What shapes the predicted fit of a nanobody on primosomal replication protein N

The starting design is a nanobody (a VHH, the single-domain antibody format) placed against primosomal replication protein N, a bacterial protein that binds single-stranded DNA and helps restart stalled replication. It sits on the target mainly through its first two CDR loops, with some help from the framework. Everything here, structures and changes in binding alike, comes from a computational model judging predicted interfaces, not from an experiment. Residues are counted straight along each chain as shown, so antibody numbering schemes won't match.

Target, which may be one domain of the protein: MNRLELVACIAERDALRYTPAGIPIVAVKLQHESEQSEAGMQRQVFLDISAIAAGTIAGRLNGAELGKPYRFSGFLARKNRNSKSLVLHIVDFD
Starting nanobody: QVQLVESGGGLVQVGGSLRLSCVVSGSVSDDTNLGWYRQAPGKRREMVADIDNVGDETYAGSVKGRFTISRDNAKKTSYLQMNNVKPEDTGVYYCRLESKNTYWGQGTQVTVSS

In CDR1, the binder's Asp31 makes a salt bridge with target Lys79 and a hydrogen bond to target Ser83, while Asn33 hydrogen-bonds to Lys79. In CDR2, Asp52 and Asn53 both hydrogen-bond to target Asn80, and Val54 packs against target Asn80, Arg81 and Asn82. Further along, Thr58 rests on target Arg17 and Tyr18, and Tyr59 pairs with Tyr18 backbone to backbone. Two framework residues join in: Met47 against target Arg17, and Lys64 against target Tyr18 and Gly22. So there's a polar, lysine-containing loop at one end and a strand with an arginine and a tyrosine at the other. This design is the first reference. Each variant below is built on the reference of the moment.

The first variant is D31Y + D52S + Y59L. It replaces the Lys79 salt bridge partner, the Asn80 hydrogen-bonding residue and the tyrosine that pairs with target Tyr18. For this trio, the model expects binding to fall sharply. It no longer settles on a clear placement, so there are no new contacts to read. A likely contributor is the loss of negative charge opposite Lys79, but three swaps at once can't be untangled. The reference stays.

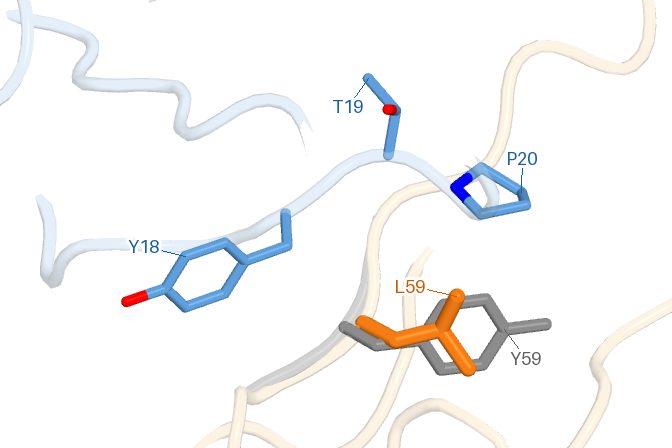
Close-up of Y59L, with the old side chain in gray, the new one in orange and target residues Tyr18, Thr19 and Pro20 in blue. The close-ups each come from a single predicted structure, whose polar contacts are dashed; some don't hold up in repeat predictions, and the text doesn't count them.

Next is D31S + D52Y, on the same starting design. Asp31 holds Lys79 and Ser83, and Asp52 reaches Asn80. It seems that this pair, when placed in the reference, is strongly unfavorable to predicted binding. Again the complex has no dependable pose. Serine is polar but uncharged, so it can't replace the salt bridge to Lys79, which may be part of the problem. How much D52Y adds is unknown. The reference is unchanged.

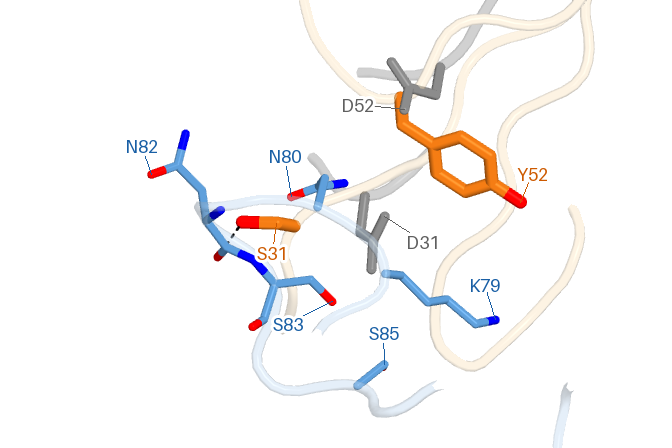
Close-up of D31S + D52Y, with target residues Lys79, Asn80, Asn82, Ser83 and Ser85.

The third variant is T32D + V54L + Y59I. Thr32 has only a marginal contact with target Lys79, Val54 packs on the Asn80 to Asn82 stretch, and Tyr59 makes the backbone pairing with Tyr18. The trio was evaluated for its effect on binding to the target, and the predicted call is heavily unfavorable. The model can't place the variant reliably. Leucine is larger than valine and might crowd that spot, but nothing here isolates it from the other two swaps. The reference carries on as before.

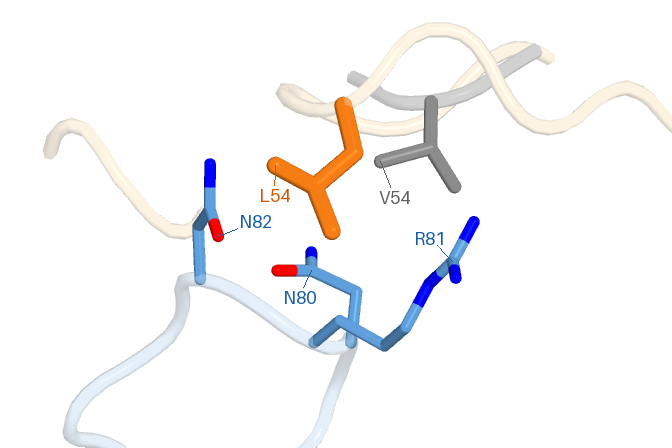
Close-up of V54L, with target residues Asn80, Arg81 and Asn82.

Now D50R + Y59K. Asp50, at the start of CDR2, only grazes target Arg17, while Tyr59 has its backbone bond to Tyr18. If both swaps are made, predicted binding to the target is likely to be much poorer. No trustworthy interface comes back. Putting an arginine near the target's own Arg17 invites charge repulsion, which is a reasonable suspicion, though Y59K could be just as much to blame. The starting design is still the reference.

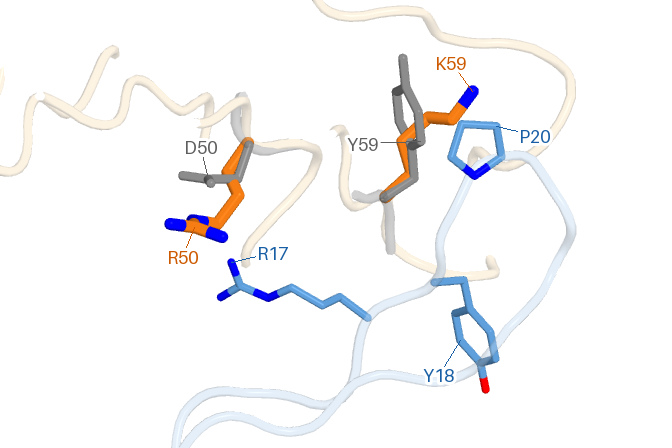
Close-up of D50R + Y59K laid onto the earlier design's pose, with target residues Arg17, Tyr18 and Pro20.

D31E + Y59I comes next. Asp31 is the residue bridging to Lys79 and bonding to Ser83, and Tyr59 is the backbone partner of Tyr18. For D31E + Y59I, the model expects binding to drop a long way. It finds no well-defined pose. D31E keeps the negative charge, so charge loss at 31 can't be the explanation. The contacts don't say whether the longer side chain or the change at 59 matters more. Neither swap is kept.

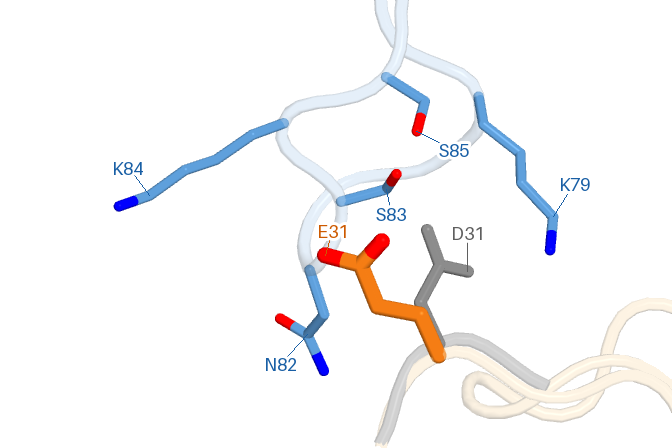
Close-up of D31E laid onto the earlier design's pose, with target residues Lys79, Asn82, Ser83, Lys84 and Ser85.

The following variant is N33D + Y59E. Asn33 hydrogen-bonds to target Lys79, and Tyr59 pairs with Tyr18. It seems that this pair, when placed in the reference, is strongly unfavorable to predicted binding. The placement is too uncertain to show whether Asp33 meets Lys79. Y59E trades an aromatic ring for a charged chain, which may suit the spot badly, but the pair hasn't been split. The reference remains the starting design.

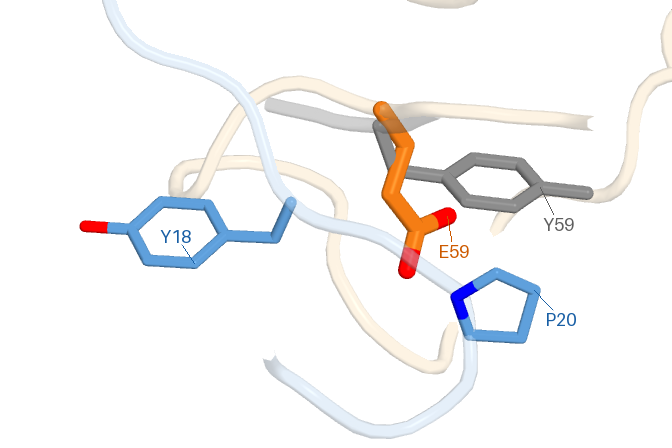
Close-up of Y59E, with target residues Tyr18 and Pro20.

Then N53Q + E98K. Asn53 hydrogen-bonds to target Asn80, and Glu98, in CDR3, has no lasting contact with the target. The pair was evaluated for its effect on binding to the target, and the predicted call is favorable. Oddly, the visible contacts thin out: Gln53 has only a faint touch on Asn80, Lys98 still has no stable target contact, and Asp52 loses its hydrogen bond to Asn80. The contacts don't explain the gain, and it can't be assigned to either swap. Both are carried forward in the new reference.

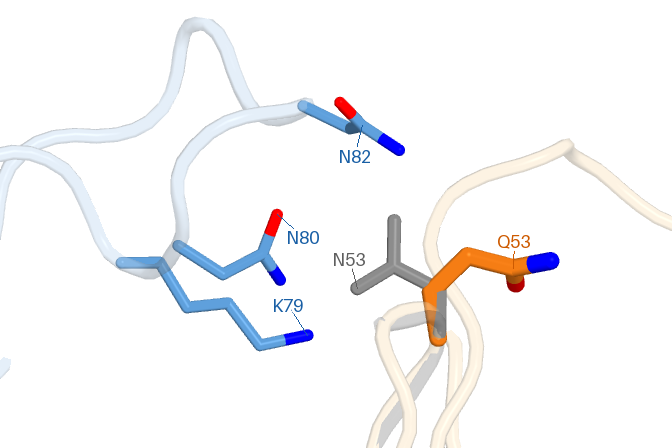
Close-up of N53Q, with target residues Lys79, Asn80 and Asn82.

On that reference comes T32N + N33D + T58H. Thr32 has no stable contact, Asn33 hydrogen-bonds to target Lys79, and Thr58 packs on target Arg17 and Tyr18. If all three are made, predicted binding to the target is likely to be better. Asp33 now forms a salt bridge with Lys79, Asn32 brushes the same lysine, and His58 packs on Arg17 and Thr19. Elsewhere, Asp50 gains a salt bridge with Arg17, Asp52 regains its bond to Asn80, and Gln53 bonds to the backbone of Asn82. An acid facing a lysine is a plausible part of the gain, though the swaps arrive together. All three join the reference.

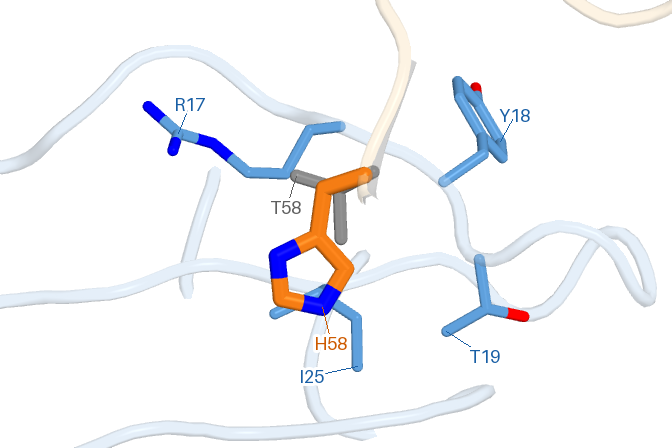
Close-up of T58H, with target residues Arg17, Tyr18, Thr19 and Ile25.

D31N + D33S + Y59E is next. Asp31 and Asp33 both have salt bridges with target Lys79, Asp31 also touches Ser83, and Tyr59 keeps its pairing with Tyr18. For this trio, the model expects binding to fall heavily. The pose is lost. Both acids facing Lys79 are gone, leaving neutral side chains that can't form salt bridges, and that probably hurts. Y59E still muddies the reading. The reference keeps both aspartates.

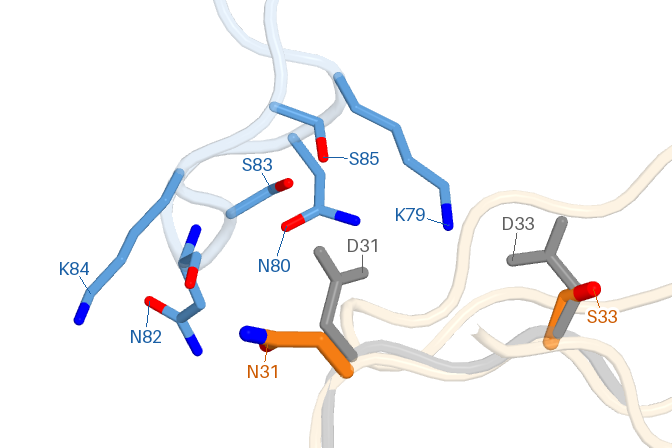
Close-up of D31N + D33S laid onto the earlier design's pose, with target residues Lys79, Asn80, Asn82, Ser83, Lys84 and Ser85.

Now D50P + E57P, two prolines in CDR2. Asp50 has a salt bridge with target Arg17, and Glu57 packs on target Pro20. It seems that this pair, when placed in the reference, is favorable to predicted binding. Pro50 gives up the salt bridge but still packs on Arg17, and Pro57 still packs on Pro20. His58 adds packing on Tyr18 and Ile25, while Gln53 loses its bond to the Asn82 backbone. Proline is more rigid than either residue it replaces, which might steady the loop, though the contacts can't confirm that or divide the credit. Both prolines are carried forward.

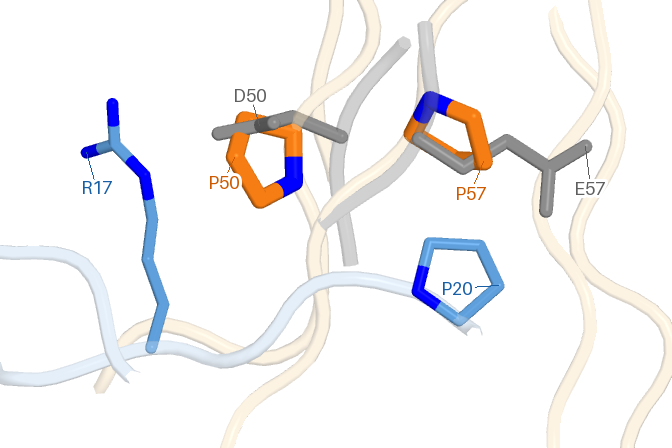
Close-up of E57P + D50P, with target residues Arg17 and Pro20.

D31N + Y59L follows. Asp31 now bridges to Lys79, hydrogen-bonds to Ser83 and Ser85 and packs on Ser83, all on the target. Tyr59 is still the backbone partner of Tyr18. The pair was evaluated for its effect on binding to the target, and the predicted call is strongly unfavorable. The model offers no firm interface. Asparagine is close to aspartate in size but lacks its charge, so losing the salt bridge is a fair suspect, with Y59L a second one. The reference doesn't move.

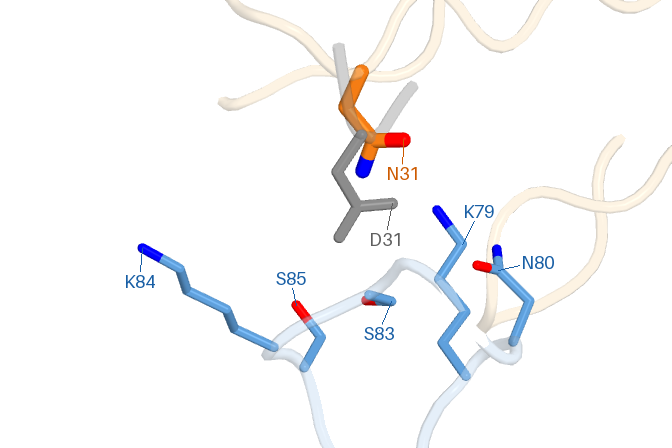
Close-up of D31N laid onto the earlier design's pose, with target residues Lys79, Asn80, Ser83, Lys84 and Ser85.

The next variant is D31F + P50I + Y59G. It changes the aspartate bound to Lys79, Ser83 and Ser85, the proline resting on Arg17, and the tyrosine paired with Tyr18. If these three are made, predicted binding to the target is likely to be far poorer. This time there are contacts to read. Phe31 packs on target Asn82 instead, Ile50 still packs on Arg17, and Gly59 keeps the backbone bond to Tyr18. Gln53 gains a bond to the Asn82 backbone, but Lys64 no longer packs on Tyr18. The uncharged phenylalanine can't replace the polar contacts of Asp31, a likely part of the loss. Keeping the backbone bond at 59 isn't enough to rescue this combination. The reference stands.

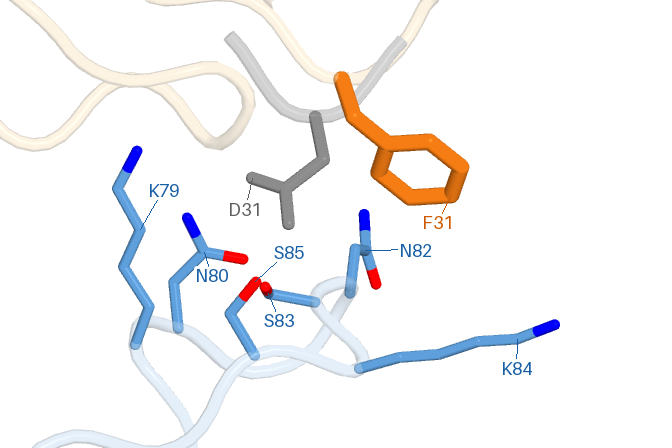
Close-up of D31F, with target residues Lys79, Asn80, Asn82, Ser83, Lys84 and Ser85.

D33Q + D52W comes after that. Asp33 has its salt bridge with target Lys79, and Asp52 its hydrogen bond to target Asn80. For D33Q + D52W, the model expects binding to fall steeply. There's no settled pose to inspect. Glutamine is polar but neutral, so the salt bridge at 33 can't survive, and that may contribute. The bulky tryptophan at 52 is an equally open question. Both aspartates stay in the reference.

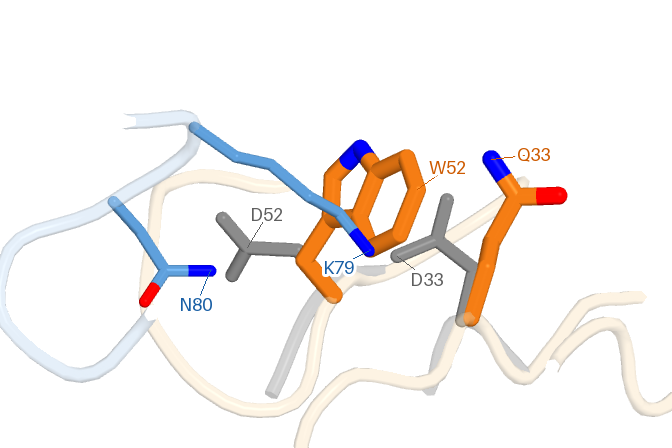
Close-up of D52W + D33Q laid onto the earlier design's pose, with target residues Lys79 and Asn80.

Then D31E + P57N. Asp31 has the Lys79 salt bridge plus its Ser83 and Ser85 contacts, and Pro57 packs on target Pro20. It seems that this pair, when placed in the reference, is inconsequential for predicted binding. Glu31 keeps the hydrogen bond to and packing on Ser83, but its Lys79 bridge and Ser85 bond disappear. Asn57 only skims Thr19 and Pro20, and Gln53 picks up a bond to Asn80. Glutamate preserves the negative charge near Lys79, which may help explain the tolerance, although offsetting effects are possible. With no clear gain, the reference stays as it was.

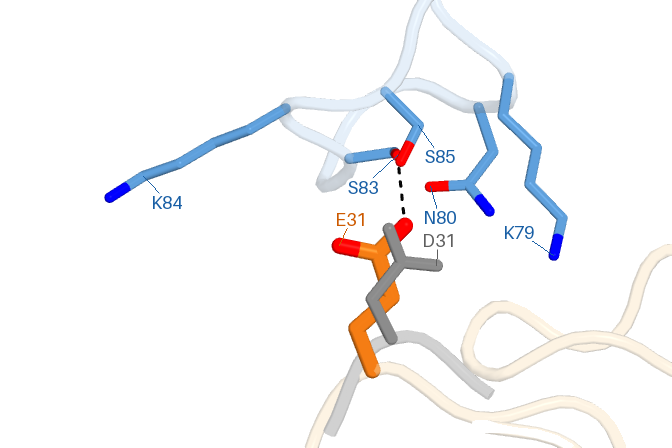
Close-up of D31E, with target residues Lys79, Asn80, Ser83, Lys84 and Ser85.

D31K + P50D is next. Asp31 is again the residue holding Lys79, Ser83 and Ser85, and Pro50 packs on target Arg17. The pair was evaluated for its effect on binding to the target, and the predicted call is strongly unfavorable. Asp50 does form a salt bridge with Arg17, but Lys31 has no lasting target contact. A positive side chain near Lys79 would be expected to repel it, so D31K is the likelier culprit, though the pair doesn't prove it. Neither swap is adopted.

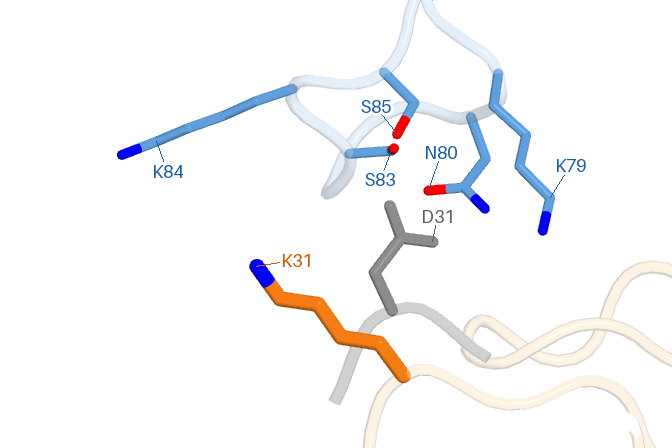
Close-up of D31K, with target residues Lys79, Asn80, Ser83, Lys84 and Ser85.

The next variant is D52P + Y59F. Asp52 hydrogen-bonds to target Asn80, and Tyr59 makes its backbone bond to Tyr18. If both are made, predicted binding to the target is likely to be much poorer. The complex can't be placed with any assurance. Proline can't offer the carboxylate that Asp52 has, a possible reason for the drop. Phenylalanine keeps the ring at 59 and loses only the hydroxyl, yet it doesn't save the pair. The reference is unchanged.

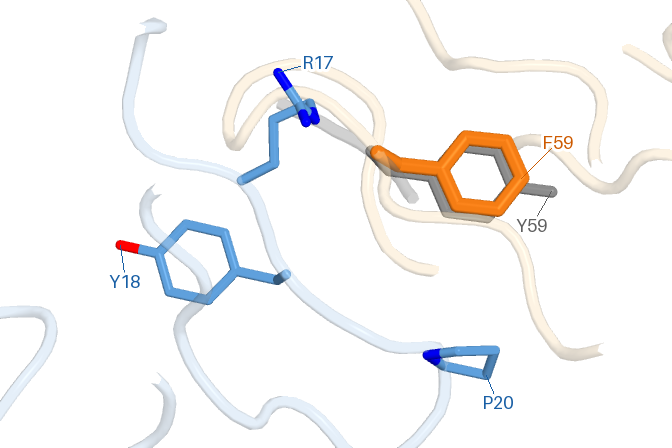
Close-up of Y59F, with target residues Arg17, Tyr18 and Pro20.

N32S + V54H + Y59W follows. Asn32 has a passing contact with target Lys79, Val54 packs on Asn80, Arg81 and Asn82, and Tyr59 pairs with Tyr18. For this trio, the model expects binding to fall by a wide margin. The interface isn't resolved. Histidine is bulkier and more polar than valine, so it may fit the packing position less well. Tryptophan at 59 is aromatic but larger than tyrosine, and the swaps remain entangled. None is retained.

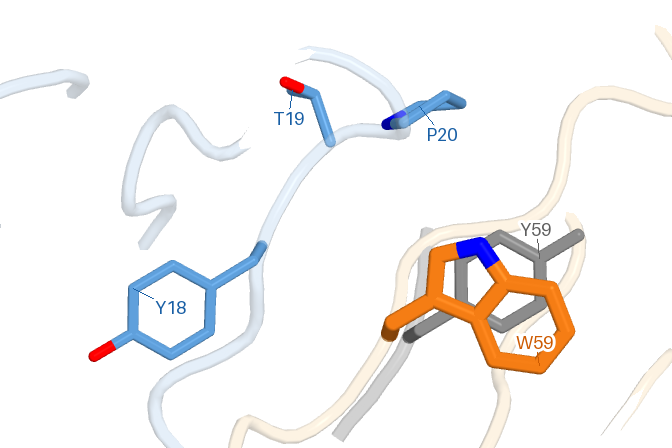
Close-up of Y59W, with target residues Tyr18, Thr19 and Pro20.

Now D31E + V54I. Asp31 contacts target Lys79, Ser83 and Ser85, and Val54 packs on Asn80, Arg81 and Asn82. It seems that this pair, when placed in the reference, is inconsequential for predicted binding. Glu31 loses the Lys79 bridge, keeps its Ser83 and Ser85 contacts, and adds a bond to the backbone of Lys84. Ile54 packs on the same three residues as valine, and Gln53 gains a bond to Asn80. Isoleucine is a similar greasy side chain, which fits the unchanged packing. The reference keeps Asp31 and Val54.

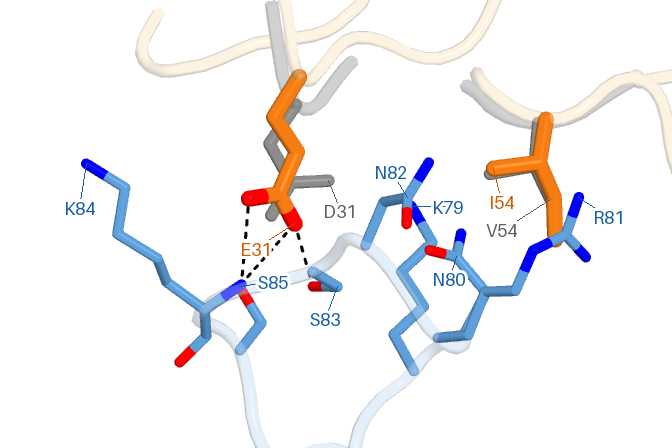
Close-up of D31E + V54I, with target residues Lys79, Asn80, Arg81, Asn82, Ser83, Lys84 and Ser85.

D52L + P57W + H58W changes three CDR2 positions. Asp52 bonds to target Asn80, Pro57 packs on Pro20, and His58 hydrogen-bonds to Arg17 while packing on Arg17, Tyr18, Thr19 and Ile25. The trio was evaluated for its effect on binding to the target, and the predicted call is severely unfavorable. No credible placement emerges. Leucine can't keep the polar bond at 52, and two large tryptophans side by side may be too bulky, but the individual costs are unknown. The reference is kept.

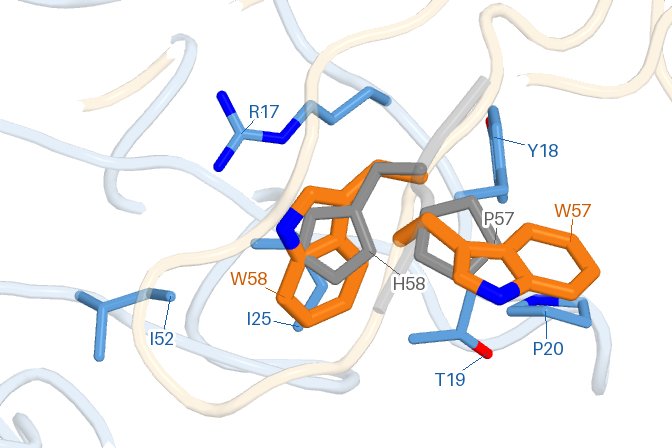
Close-up of H58W + P57W, with target residues Arg17, Tyr18, Thr19, Pro20, Ile25 and Ile52.

That leaves the design with T32N, N33D, D50P, N53Q, E57P, T58H and E98K as the overall best. Its predicted binding is far better than the starting design's, and the model is confident in its interface.

Final nanobody: QVQLVESGGGLVQVGGSLRLSCVVSGSVSDDNDLGWYRQAPGKRREMVAPIDQVGDPHYAGSVKGRFTISRDNAKKTSYLQMNNVKPEDTGVYYCRLKSKNTYWGQGTQVTVSS

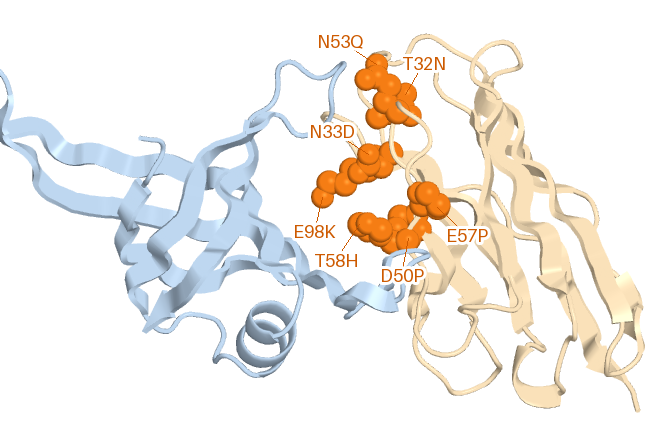
The whole final complex, with the target in pale blue, the binder in pale orange and the side chains that differ from the start as orange spheres.

So what does this target want from a binder? Around target Lys79, the predictions favor acids at binder positions 31 and 33. Asp31 can become glutamate in two variants without a clear change, even with the Lys79 bridge gone, while every variant with a neutral or positive residue there does badly. Those losses always come with other swaps. At 33, aspartate is part of one improvement, and the variants that take it away fall.

In CDR2, keep Asp52 for target Asn80. All five replacements sit in failing combinations, although one improved variant temporarily loses that bond, so the bond alone isn't decisive. At 54, a compact greasy residue looks best: valine works and isoleucine holds. At 50 and 57, proline fits the best design, but neither has been tested alone, and P57N appears in a variant that holds. Histidine at 58 covers target Arg17, Tyr18, Thr19 and Ile25, and it's a sensible choice to keep.

Leave Tyr59 alone. Every variant that changes it does much worse, whatever the replacement, although something else always changes too. Its listed contact is only backbone to backbone, so the reason for that sensitivity is unclear. Met47 and Lys64 also support the strand end and haven't been varied. Above all, the predictions advise against putting positive charge near Lys79 or Arg17, stripping the acids from CDR1, or crowding 57 and 58 with large aromatics, with the caveat that most of these warnings come from combined swaps.